Scientist: The target is a YceI family protein from Cellvibrionales, with this sequence: MKKLFCAAALALAASGLNALEMDSSRSTLNITSVKNDRFAELFTFEKVAGSIDDASGKATIEIALDSINSGIEIRDERMRKYLFDTAQYKTANFVADVDLESVSALKAGEQQAVELKGELTLNGNTVPMVFQTQVTRLSGGELSVATVTPGFIDVTRHKLAPGIGKLRSLAGLNNISLAVPVTFSVIFK

The starting nanobody, numbered sequentially rather than by an antibody scheme, is: EVQLVESGGGVVQPGGSLRLSCAASGSIFSLSAMAWYRQAPGKQRELVALIEIDGDTWSADSVKGRFTISRVNAKDTVYLQMNSLRPEDTALYYCYMLYDYGGGYAQYWGQGTLVTVSS

Colleague: All the structures and binding effects here, however plausible, are computed rather than measured.

Scientist: What happens with Asp54Tyr and Trp58Asn together, in the binder's CDR2?

Colleague: That variant is less likely to bind than the start, by the model. Asp54 forms a salt bridge with target Lys166, whereas the tyrosine rests against target Ser169. Trp58 lies against target Glu77 and hydrogen-bonds to it, but the smaller asparagine only grazes that residue and nearby Lys81. Either loss could be responsible. The start remains the running best, and each variant builds on the running best.

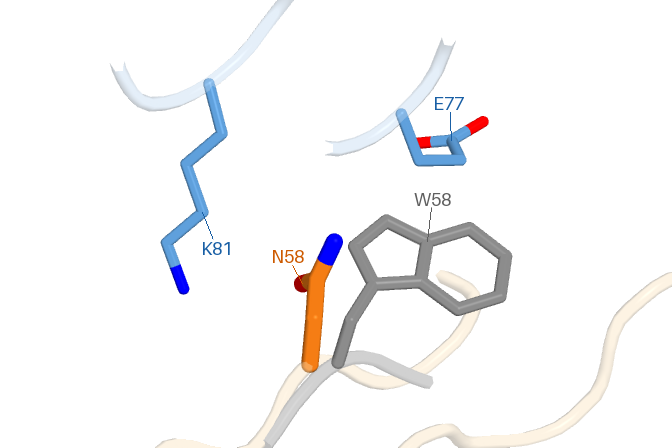
Trp58Asn beside target Glu77 and Lys81, with the old side chain gray, the new one orange and target residues blue. Here and below, any dashes link polar atoms that lie close in one sampled model; the description keeps to bonds found in a majority of the models.

Scientist: And Asp54Glu alone?

Colleague: It is inferior by the score. The charge is the same, yet the salt bridge to target Lys166 gives way to a faint contact with Ser169. Binder Asp56 also loses its hydrogen bond to target Tyr82. The extra methylene probably puts the carboxylate out of position.

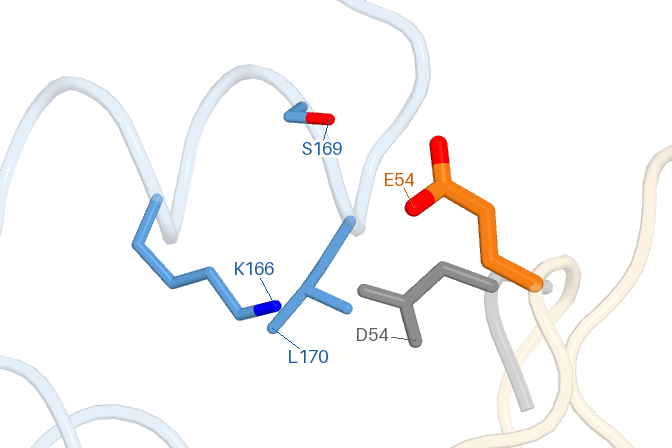
Asp54Glu with target Lys166, Ser169 and Leu170.

Scientist: What about Ala33Glu, Leu50Ile and Gly103Phe, one in each CDR?

Colleague: The model makes that variant far less likely to bind. In the start, Leu50 sits against target Ile74, while Ala33 and Gly103 just brush target Arg78 and Phe39, respectively. The variant cannot be placed reliably on the target, so there are no new contacts to show which substitution does the harm.

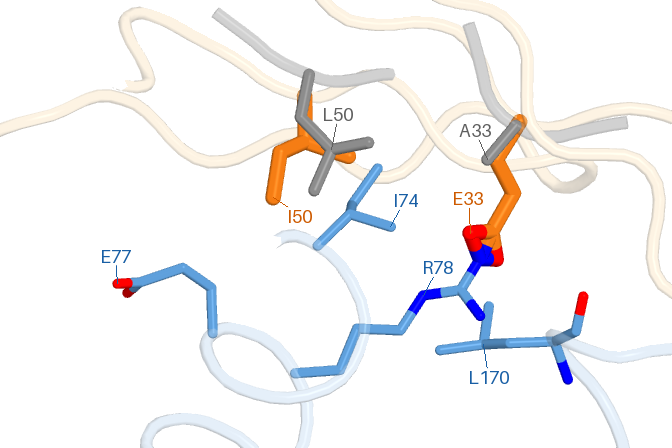
Ala33Glu and Leu50Ile with target Ile74, Glu77, Arg78 and Leu170.

Scientist: How does Asp100Leu, in CDR3, fare?

Colleague: By the score, it is inferior. Leucine keeps the contact with target Ala171 but cannot replace the salt bridge to Lys35, which suggests that charge matters here. Elsewhere, binder Asp56 switches its salt bridge from target Lys166 to Lys81.

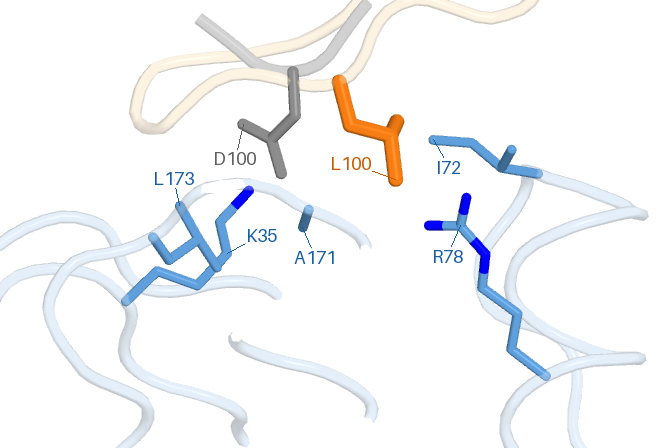
Asp100Leu among target Lys35, Ile72, Arg78, Ala171 and Leu173.

Scientist: Suppose Leu50Tyr and Thr57Asp in CDR2 come with Tyr96Ser in CDR3?

Colleague: Binding becomes less likely, by the model. Tyr50 keeps leucine's contact with target Ile74 and adds Glu77. Position 57 still hydrogen-bonds to target Lys81 through the backbone. However, the small Ser96 gives up tyrosine's contact with Ile74, binder Glu52 no longer lies along target Arg78, and binder Asp56 loses its bridge to target Lys166. These losses may outweigh the gains, but no single substitution can be blamed.

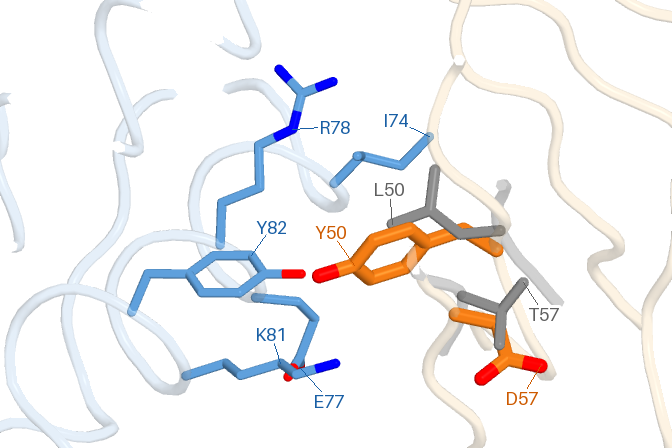
Leu50Tyr and Thr57Asp with target Ile74, Glu77, Arg78, Lys81 and Tyr82.

Scientist: What does Asp54Val do?

Colleague: It gives an inferior design by the score. Valine has no charge to pair with target Lys166 and only skims Leu170, while binder Asp100 loses its contact with target Ala171. Tyrosine, glutamate and valine all forfeit the salt bridge, so position 54 seems to need both the charge and the short reach of aspartate.

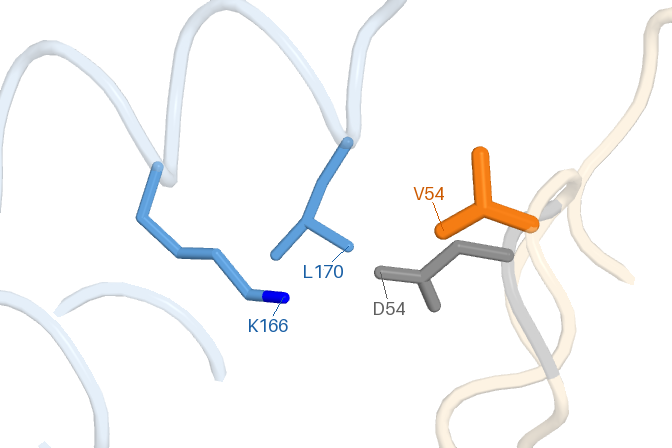
Asp54Val near target Lys166 and Leu170.

Scientist: And Asp56Ile, in the same loop?

Colleague: That one is much less likely to bind, by the model. Asp56 hydrogen-bonds to target Tyr82 and pairs with Lys166, and a hydrocarbon side chain can do neither. This is a plausible cause, though no dependable structure emerges to confirm it.

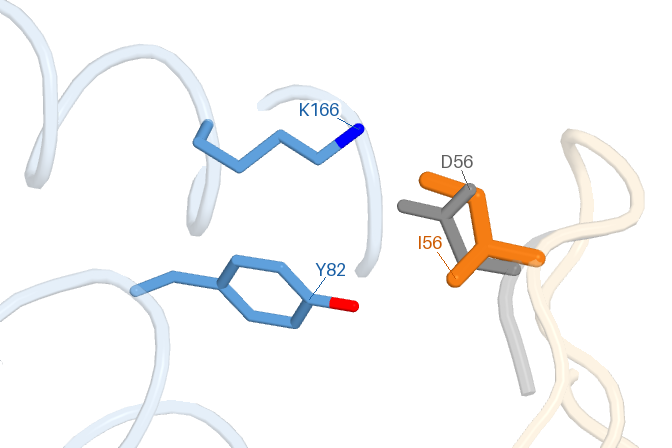
Asp56Ile near target Tyr82 and Lys166.

Scientist: What comes of Asp100Met with Gly102Leu, in CDR3?

Colleague: The pair is inferior to the running best by the score. Leu102 settles against target Asn36 and Phe39, which glycine hardly reaches, and Met100 still touches target Ala171. As with leucine at 100, though, the salt bridge to target Lys35 is gone, and the added nonpolar contact apparently does not make up for it.

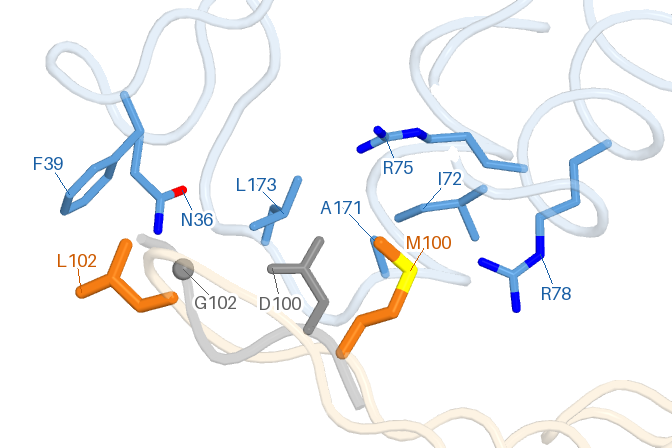
Asp100Met and Gly102Leu with target Asn36, Phe39, Ile72, Arg75, Arg78, Ala171 and Leu173.

Scientist: What about Glu52Ile, in CDR2?

Colleague: The score rates it far inferior. Glu52 lies against target Arg78 and Leu170 and forms a salt bridge with the arginine. The variant's placement is uncertain, but I infer that nonpolar contact alone cannot stand in for that charge pair.

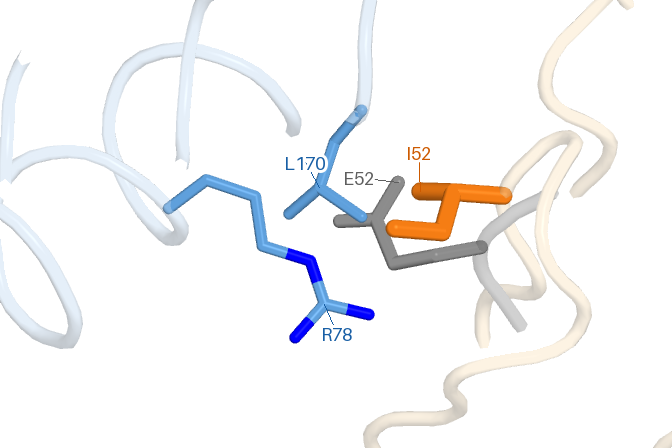
Glu52Ile beside target Arg78 and Leu170.

Scientist: And Asp100Trp?

Colleague: By the model, it is far less likely to bind. Tryptophan removes the charge that pairs with target Lys35, and its bulky rings may not fit where aspartate meets Ala171. Size could explain why it fares worse than leucine, but there is no trustworthy arrangement of the complex to check that against.

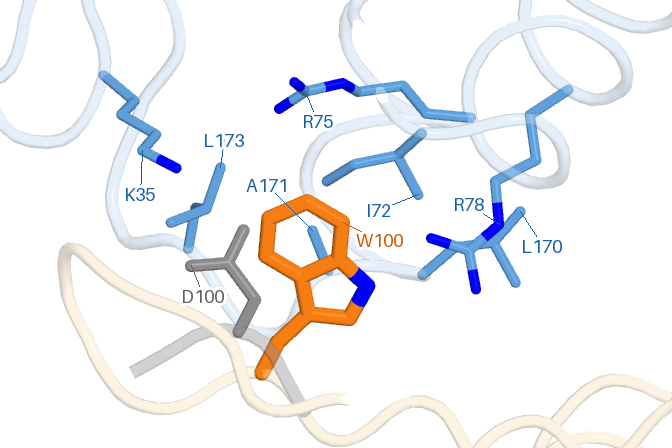
Asp100Trp among target Lys35, Ile72, Arg75, Arg78, Leu170, Ala171 and Leu173.

Scientist: How does Tyr105Glu, further along CDR3, fare?

Colleague: It is more likely to bind, by the model, and becomes the running best. Tyrosine simply rests on target Ile72. Glutamate keeps that contact and adds salt bridges to target Lys35 and Arg75, while binder Asp100 switches from Lys35 to target Arg78. The new carboxylate is close to the like charge of target Glu41, but the attraction to its basic neighbours seems to outweigh that repulsion.

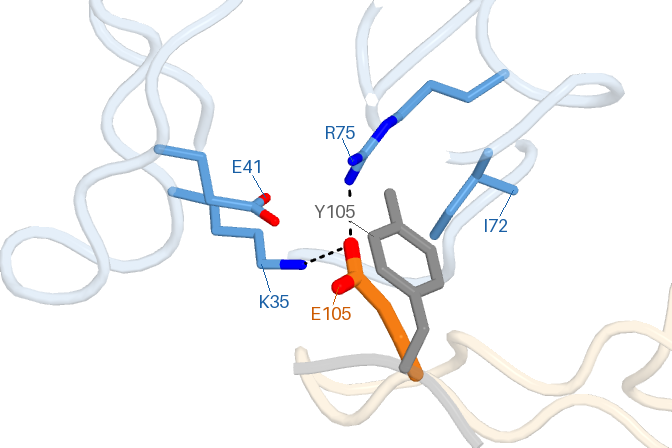
Tyr105Glu with target Lys35, Glu41, Ile72 and Arg75.

Scientist: With Glu105 carried forward, what do Tyr96Asp, Asp100Phe and Tyr101Ile do in CDR3?

Colleague: They make a far inferior variant by the score. Asp96 scarcely reaches target Ile74, so a charge replaces a ring beside a hydrophobic residue. Phe100 meets target Phe39 and Leu173 but gives up the Arg78 salt bridge and the Ala171 contact. Ile101 loses tyrosine's contact with target Gly172. Binder Ala35 and Gln107 gain contacts with target Ile74 and Ile72, respectively, which appears to be too little compensation. Any of the three substitutions could contribute.

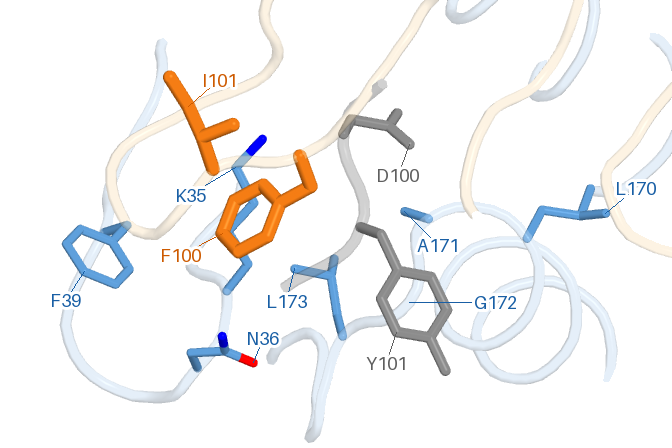
Asp100Phe and Tyr101Ile with target Lys35, Asn36, Phe39 and the stretch from Leu170 to Leu173.

Scientist: What about Ala33Tyr in CDR1, with Tyr96Arg and Gly103Lys in CDR3?

Colleague: Binding is much less likely, by the model. In the running best, Tyr96 leans on target Ile74, Ala33 lightly touches target Ile74 and Arg78, and Gly103 grazes target Lys35, Ala171 and Leu173. The variant has no reliable placement, so its contacts cannot explain the result. Crowding at two small positions is one possibility, and adding positive charges near a basic surface is another.

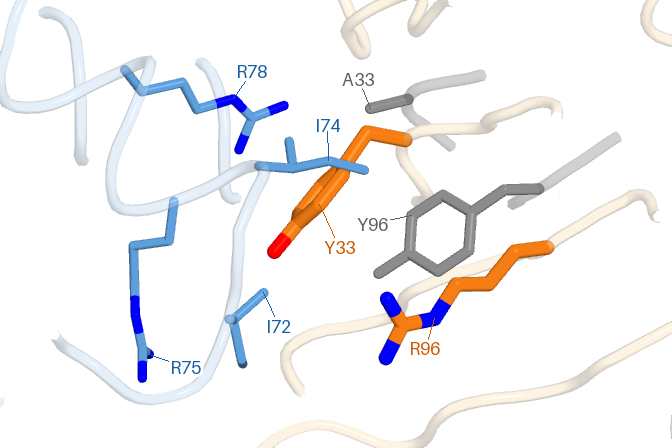
Ala33Tyr and Tyr96Arg near target Ile72, Ile74, Arg75 and Arg78.

Scientist: And Glu105Phe?

Colleague: That is inferior to the running best by the score. The ring lies against target Ile72 and Arg75, but glutamate's salt bridges disappear, and binder Asp100 goes back from target Arg78 to Lys35. Both tyrosine and phenylalanine touch Ile72 and both trail glutamate, which points to charge as the advantage at 105.

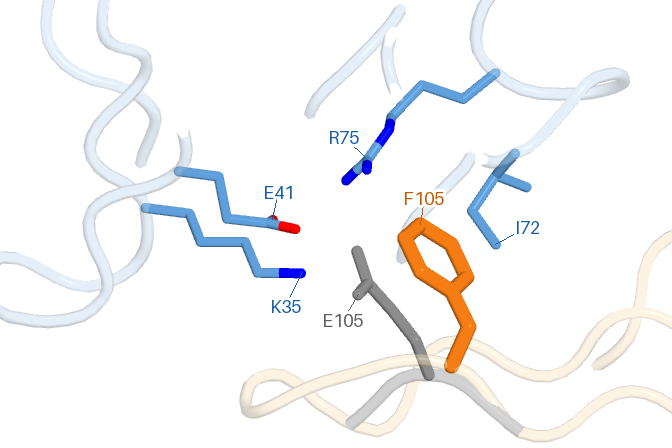
Glu105Phe with target Lys35, Glu41, Ile72 and Arg75.

Scientist: What happens with Leu50Phe and Glu52Asp, in CDR2?

Colleague: The score rates this variant superior, so both substitutions join Glu105 in the running best. Phe50 keeps the contact with target Ile74 and extends along the helix to Glu77. The shorter Asp52 no longer lies along target Arg78, but unlike isoleucine it can still form the salt bridge, and it stays against Leu170. Binder Ala33 now meets target Ile74, and binder Asp54 meets target Leu170. In exchange, binder Leu47 leaves Ile74, and binder Thr57 loses its backbone hydrogen bond to target Lys81.

The gain may come from a closer fit with the charge pair intact. Neither substitution is isolated, and tyrosine at 50 makes the same contacts in an inferior variant, so a ring there is no guarantee.

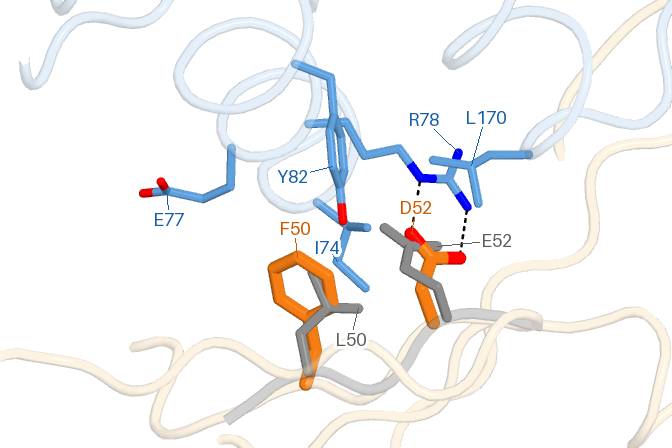
Glu52Asp and Leu50Phe with target Ile74, Glu77, Arg78, Tyr82 and Leu170.

Scientist: Suppose CDR3 takes Asp100Glu, Tyr101Arg and Gly104Arg?

Colleague: The result is more likely to bind, by the model, and all three are carried forward. Glu100 keeps aspartate's salt bridge to target Arg78 and its contact with Ala171, consistent with a need for an acid here. Position 101 has no lasting target contact before or after, and position 104 merely trades a faint touch on target Lys35 for one on Phe39. The contacts do not explain the improvement.

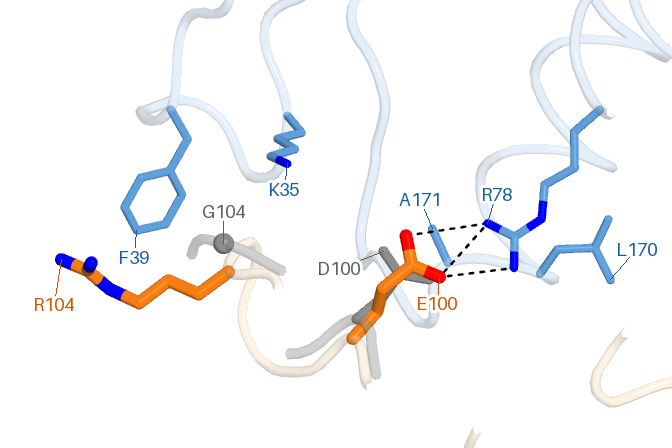
Asp100Glu and Gly104Arg with target Lys35, Phe39, Arg78, Leu170 and Ala171.

Scientist: How about Phe50Gln in CDR2 with Leu98Trp in CDR3?

Colleague: By the score, that variant is far inferior. Gln50 touches target Ile74 and Glu77 as phenylalanine does, and Trp98 adds target Arg75 and Arg78 to leucine's contacts with Ile72 and Ile74. But binder Glu100 moves from Arg78 to target Lys35, close to the like charge of Glu41. Binder Gly103 loses its backbone hydrogen bond to Lys35, and binder Glu105 comes off Ile72. The large tryptophan may displace the loop, and a polar amide may suit Ile74 poorly, but the two effects cannot be separated.

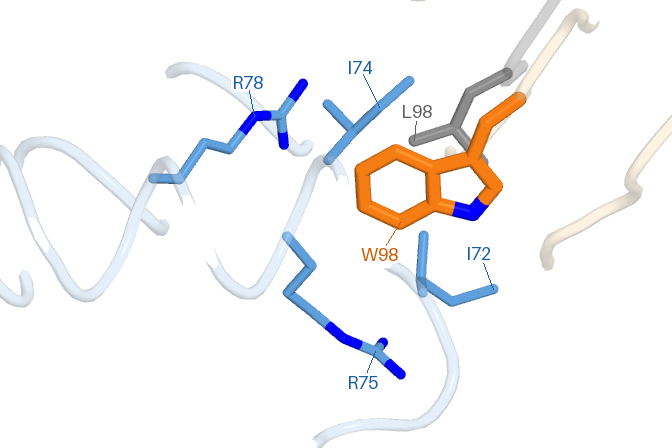
Leu98Trp among target Ile72, Ile74, Arg75 and Arg78.

Scientist: Which design is best overall?

Colleague: The one with Leu50Phe, Glu52Asp, Asp100Glu, Tyr101Arg, Gly104Arg and Tyr105Glu. It is far more likely to bind than the start, by the model, and its interface is predicted with confidence. Its sequence is: EVQLVESGGGVVQPGGSLRLSCAASGSIFSLSAMAWYRQAPGKQRELVAFIDIDGDTWSADSVKGRFTISRVNAKDTVYLQMNSLRPEDTALYYCYMLYERGGREAQYWGQGTLVTVSS

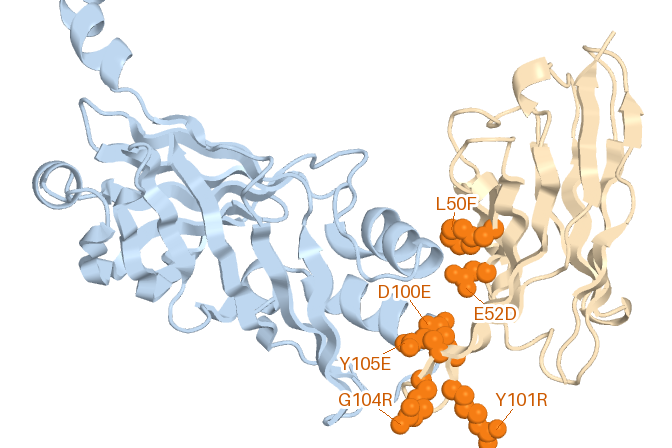
The whole final complex, with the target pale blue, the binder pale orange and the side chains that differ from the start as orange spheres.

Scientist: So what does this target want from a binder?

Colleague: The predictions favor acidic side chains around a hydrophobic centre. In that centre, binder Ala33, Phe50, Tyr96 and Leu98 cover target Ile74, with Leu98 also reaching Ile72. Alongside, binder Tyr37 and Trp58 hydrogen-bond to target Glu73 and Glu77, respectively.

Among the binder's acids, Asp52 and Glu100 pair with target Arg78, Asp54 with target Lys166, and Glu105 with target Lys35 and Arg75. Asp56 pairs with target Lys81 and hydrogen-bonds to Tyr82. Either acid can make the bridge at 52 and 100, whereas 54 favors aspartate.

The predictions argue against trading these acids for hydrophobic or aromatic side chains, even when that adds contacts. Less certainly, because the substitutions come in groups, they favor keeping 33 and 103 small, keeping the rings at 58 and 96, and avoiding glutamine at 50 or extra bulk at 98.